# Designing a minibinder for an Enterocloster SWIM zinc finger protein

An arginine projects from a helix of the target, in a site rich in positive charge. The target is a SWIM zinc finger family protein from Enterocloster, possibly a single domain of it, and the binder has 77 residues in three helices. Every structure and binding outcome here comes from prediction, and none has been measured.

Target sequence: MINTATWNQWDDIHSTSEQLKRQKKACEKGLSPLEINESDCNAVFKGSSSKYTTTLSNCTCRDFALRKLPCKHMYRLAYELHLFNPPCEVASTDVPQLNKNEAMQIIKSVLTPEEQQIFGYFCYHCGNNNASEELFPIEFANKLIGANLACEVTDTAKLLKHLHISKVRKFLPPGTKSPRTKAELIDIVAPTVNNNDIIFPDEKKCLTLHPSVSHLGHTIHRQICIMYPDSEQEYV

Starting binder: SEEQRRQYRSLSEELRAIGIGVENRDEEFEELLEEARDYLELLEEYFDEDLDEDEGEELLNEAFFAIMRVRRELRRR

That arginine is the target's Arg222, initially touched by the binder's Gln7, Glu57, Leu60, Asn61 and Phe64. Each step alters the parent sequence, meaning the best design so far, and is judged against it.

## 1. What does asparagine 61 to glutamate do?

Asn61, on the binder's third helix, hydrogen-bonds to the target's Thr219 and Arg222 and rests against His218. With the replacement, predicted binding is sharply reduced, and no reliable complex emerges. An acid near arginine looks attractive, but glutamate is longer and cannot donate a hydrogen bond, so it probably fits this spot poorly.

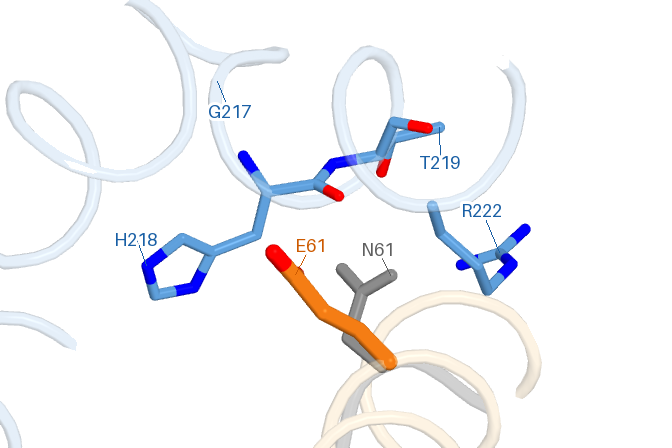
Asparagine 61 to glutamate near His218, Thr219 and Arg222, with the old side chain gray, the new one orange and target residues blue. Here and below, any dashes link polar atoms that lie close in one sampled model; the discussion ignores those that don't recur across predictions.

## 2. What about glutamine 4 to methionine with arginine 69 to lysine?

Neither Gln4, on the first helix, nor Arg69, on the third, keeps a steady hold on the target. The pair comes out ahead in the prediction and enters the parent sequence. The new residues make no lasting contact either, so the interface does not explain the gain, and neither can be credited alone.

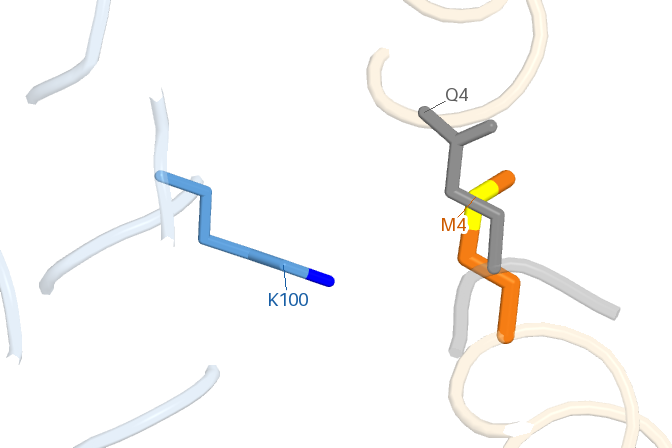
Glutamine 4 to methionine, with the target's Lys100.

## 3. How do leucine 60 to valine and asparagine 61 to alanine fare?

These third-helix neighbors both meet the target's Arg222, Leu60 by packing and Asn61 by hydrogen bonding. The variant is a far poorer predicted binder, with no trustworthy placement on the target. Both side chains shrink, and alanine cannot form the amide's hydrogen bonds. Losing Asn61 would fit step 1, though valine may share the blame.

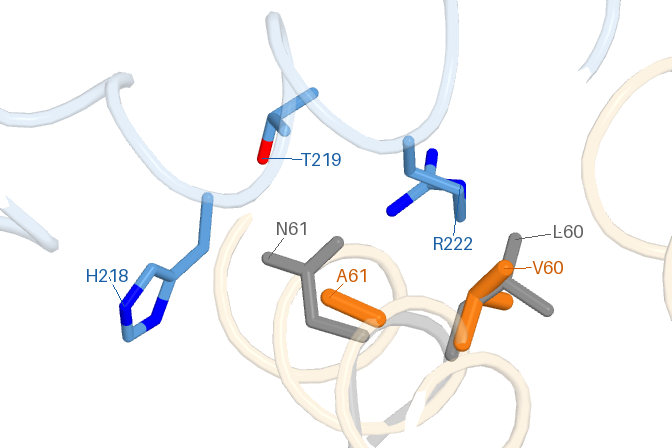
Leucine 60 to valine and asparagine 61 to alanine, beside the target's His218, Thr219 and Arg222.

## 4. What follows from leucine 51 to glycine?

Leu51, in the loop between the second and third helices, only grazes the target's Ser48. Computed binding goes up, and the replacement is kept.

Gly51 still just brushes Ser48, but contacts appear elsewhere: the binder's Asp38 packs against Leu66, its Tyr39 hydrogen-bonds to Arg22, and its Glu58 forms a salt bridge with Lys72. Glycine's flexible backbone may let the flanking helices settle more closely.

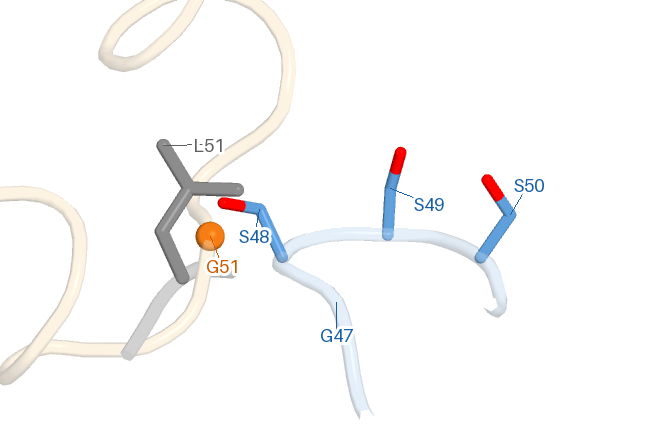
Leucine 51 to glycine, next to the target loop from Gly47 to Ser50.

## 5. How does glutamate 49 to tryptophan compare?

At the end of the second helix, Glu49 hydrogen-bonds to the target's Ser49 and pairs with Arg62. The modelled interaction gets much weaker.

Tryptophan lies against Ser48 but makes neither polar contact. The hydrogen bonds from the binder's Tyr39 to Arg22 and its Glu55 to Ser48 also vanish, suggesting that the bulky ring displaces the binder.

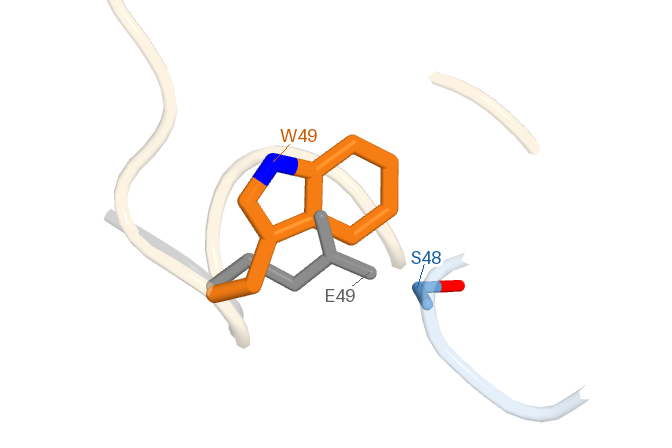
Glutamate 49 to tryptophan, by the target's Ser48.

## 6. What happens with phenylalanine 64 to glutamate?

The ring of Phe64, on the third helix, lies against the target's Arg222 and Cys225. This variant falls far behind in the prediction, which finds no dependable binding arrangement. The patch seems to need a broad nonpolar surface, and an opposite charge for the arginine is apparently no substitute.

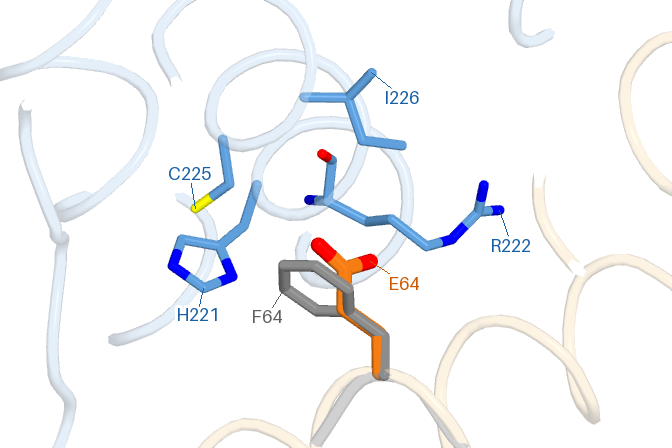
Phenylalanine 64 to glutamate, facing the target's His221, Arg222, Cys225 and Ile226.

## 7. Does arginine 75 to leucine matter?

Near the end of the third helix, Arg75 forms a salt bridge with the target's Glu232. Predicted binding is reduced. Leucine packs against Gln233 instead, which probably fails to repay the lost charge pair on this acidic loop.

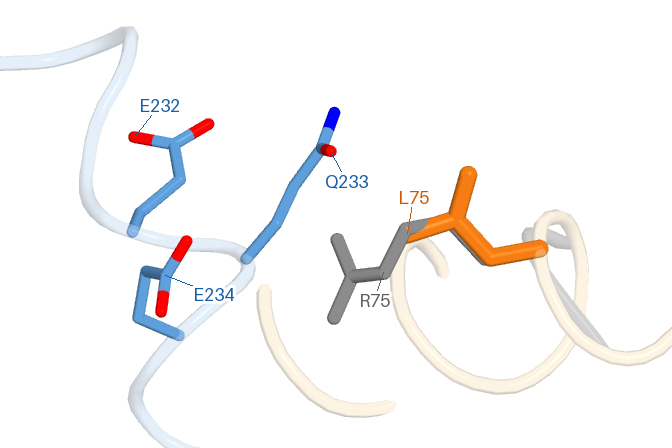
Arginine 75 to leucine, alongside the target's Glu232, Gln233 and Glu234.

## 8. What comes of glutamate 58 to arginine?

Glu58, on the third helix, packs and pairs charges with the target's Lys72. Computed binding goes down steeply, and the binder's position becomes uncertain. The reversal puts a positive charge near the target's Lys72, Lys25 and Arg22, so attraction likely turns into repulsion.

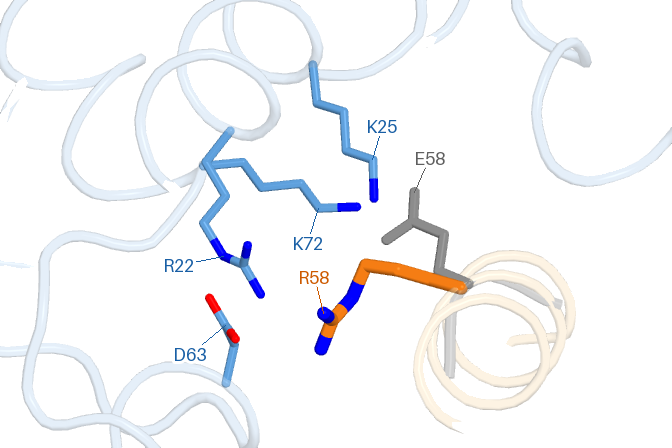
Glutamate 58 to arginine, among the target's Arg22, Lys25, Asp63 and Lys72.

## 9. And glycine 51 to alanine with glutamate 58 to leucine?

The loop's Gly51 lightly touches the target's Ser48, while Glu58 holds the salt bridge to Lys72. Together the replacements make a much poorer predicted binder.

Ala51 has no consistent contact, and Leu58 merely skims Arg22. The binder's Tyr39 and Glu55 lose their hydrogen bonds to Arg22 and Ser48. The missing acid and a stiffer loop are both plausible causes, and this step cannot separate them.

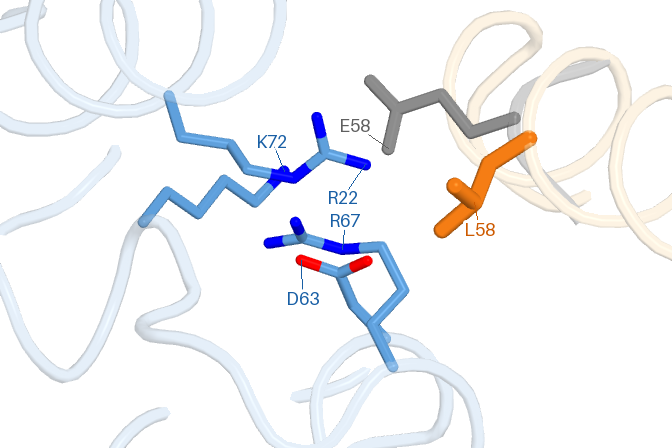
Glutamate 58 to leucine, with the target's Arg22, Asp63, Arg67 and Lys72.

## 10. Where does tyrosine 39 to glutamate lead?

Tyr39, on the second helix, hydrogen-bonds to the target's Arg22 and leans on Leu66. The modelled interaction gets weaker.

Glu39 finds no steady partner. The binder also loses Leu42's packing on Leu66, Glu49's salt bridge with Arg62 and a hydrogen bond from Glu55 to Ser48. This position may need a longer side chain that can cover Leu66.

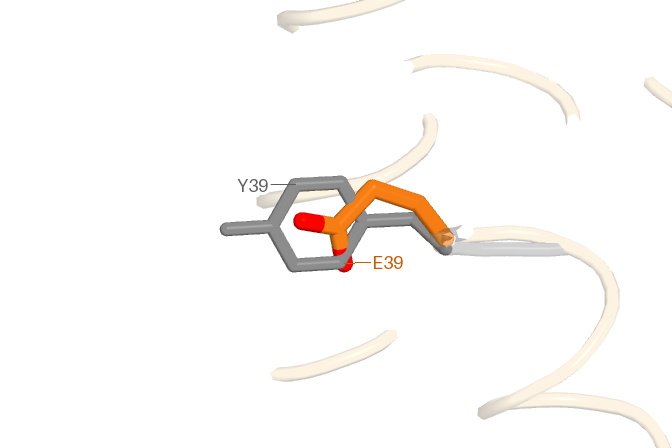
The binder's tyrosine 39 to glutamate, in close-up.

## 11. What do glutamate 3 to arginine and phenylalanine 65 to leucine do?

On the first helix, Glu3 pairs with the target's Lys100 and hydrogen-bonds to Gln223. On the third, Phe65 rests on Tyr124. The variant comes out far behind in the prediction, without a convincing complex. Repulsion between Arg3 and Lys100 is a reasonable suspect, but the two replacements are not tested separately.

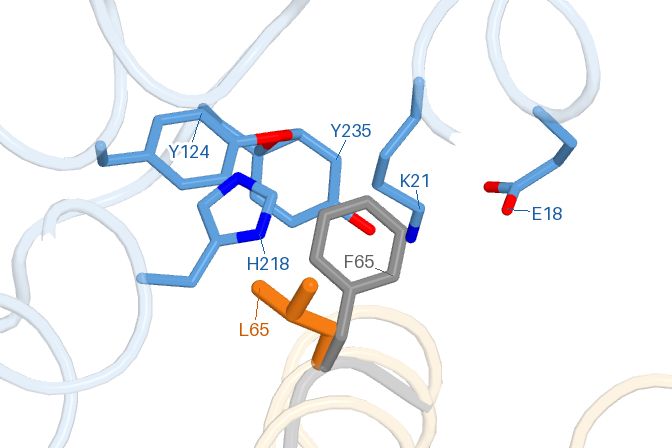
Phenylalanine 65 to leucine, near the target's Glu18, Lys21, Tyr124 and His218.

## 12. How about phenylalanine 65 to isoleucine?

Here only Phe65, with its contact to the target's Tyr124, is altered. Predicted binding is essentially unchanged, and the parent sequence stays.

Isoleucine packs against Tyr124 and His218, so an aromatic ring appears dispensable. This points toward Arg3 as the trouble in step 11, although leucine and isoleucine differ in shape.

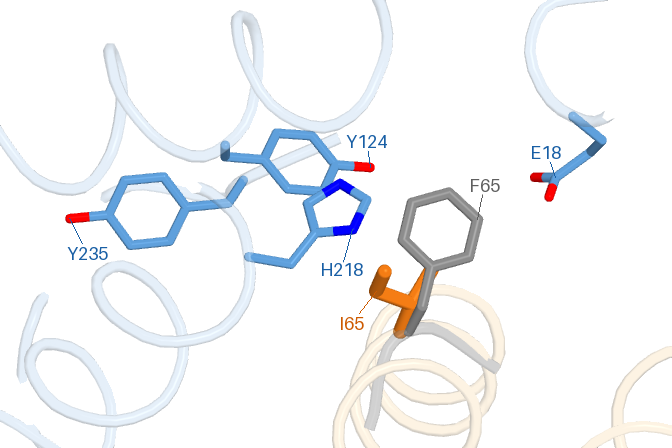
Phenylalanine 65 to isoleucine, with the target's Glu18, Tyr124, His218 and Tyr235.

## 13. What is the effect of glutamine 7 to glycine?

From the first helix, Gln7 hydrogen-bonds to the target's Arg222 and Gln223 and lies against Ile226. Computed binding goes down a long way, leaving no credible docked structure. Glycine removes all these side-chain contacts and may also loosen the helix.

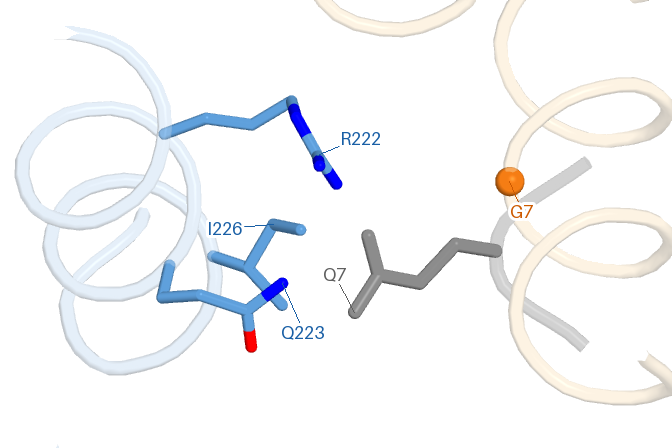
Glutamine 7 to glycine, opposite the target's Arg222, Gln223 and Ile226.

## 14. What does phenylalanine 65 to glutamate bring?

The parent sequence still has Phe65 against the target's Tyr124. The modelled interaction gets stronger, and the replacement is carried forward.

Glu65 gives up that packing and forms a salt bridge with Lys21, despite the like charge of the target's Glu18 nearby. The charge pair is probably worth more than the nonpolar contact that phenylalanine or isoleucine offers.

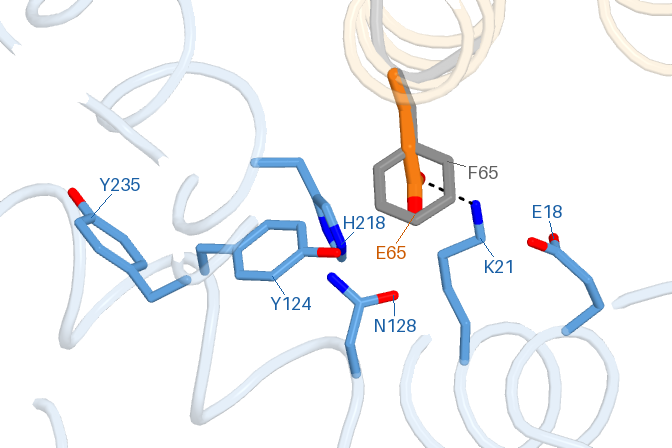
Phenylalanine 65 to glutamate, amid the target's Glu18, Lys21, Tyr124 and His218.

## 15. How does tyrosine 39 to arginine turn out?

Tyr39 again starts out touching the target's Arg22 and Leu66. Predicted binding stays about level, so tyrosine is retained.

Arg39 keeps the Leu66 packing and pairs with Asp63, but sits near the positive Arg22 and Arg67. Elsewhere, the binder's Leu59 meets Arg62 and its Met68 meets Tyr235. Gains and repulsion may cancel, and keeping hold of Leu66 could explain why arginine is tolerated better than glutamate.

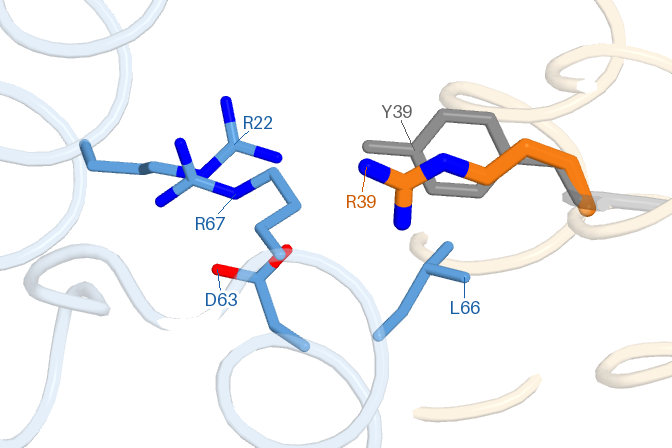
Tyrosine 39 to arginine, with the target's Arg22, Asp63, Leu66 and Arg67.

## What this target wants from a binder

The best design comes from step 14 and carries Met4, Gly51, Glu65 and Lys69. It is a far better predicted binder than the start, with a confidently modelled interface in which Lys69 now pairs with the target's Glu18.

Final binder: SEEMRRQYRSLSEELRAIGIGVENRDEEFEELLEEARDYLELLEEYFDEDGDEDEGEELLNEAFEAIMKVRRELRRR

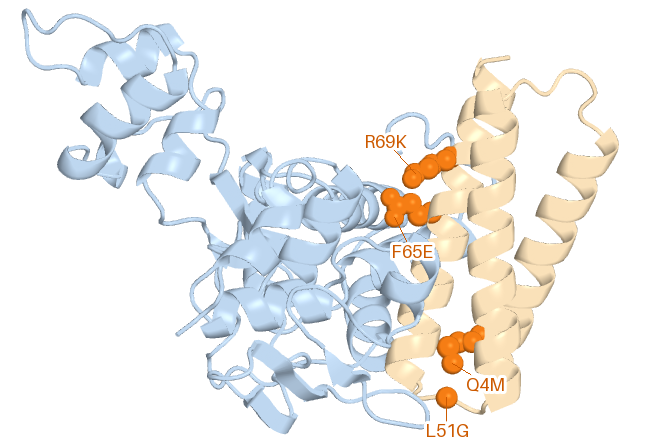
The final complex, with the target pale blue, the binder pale orange and side chains that differ from the start as orange spheres.

Around the target's Arg222, the predictions favor the amides of Gln7 and Asn61 and the large nonpolar ring of Phe64. They favor acids at binder positions 49, 58 and 65, facing the target's Arg62, Lys72 and Lys21, and less certainly at position 3. Position 75 suits a positive charge for the target's Glu232, position 39 a long side chain that reaches its Leu66, and position 51 a flexible glycine.

The predictions argue against bulk at position 49, a positive charge at 58 and stripping the side chain from 7. Although the site is rich in positive charge, they also disfavor glutamate at 39, 61 and 64, where it displaces useful packing or hydrogen bonds.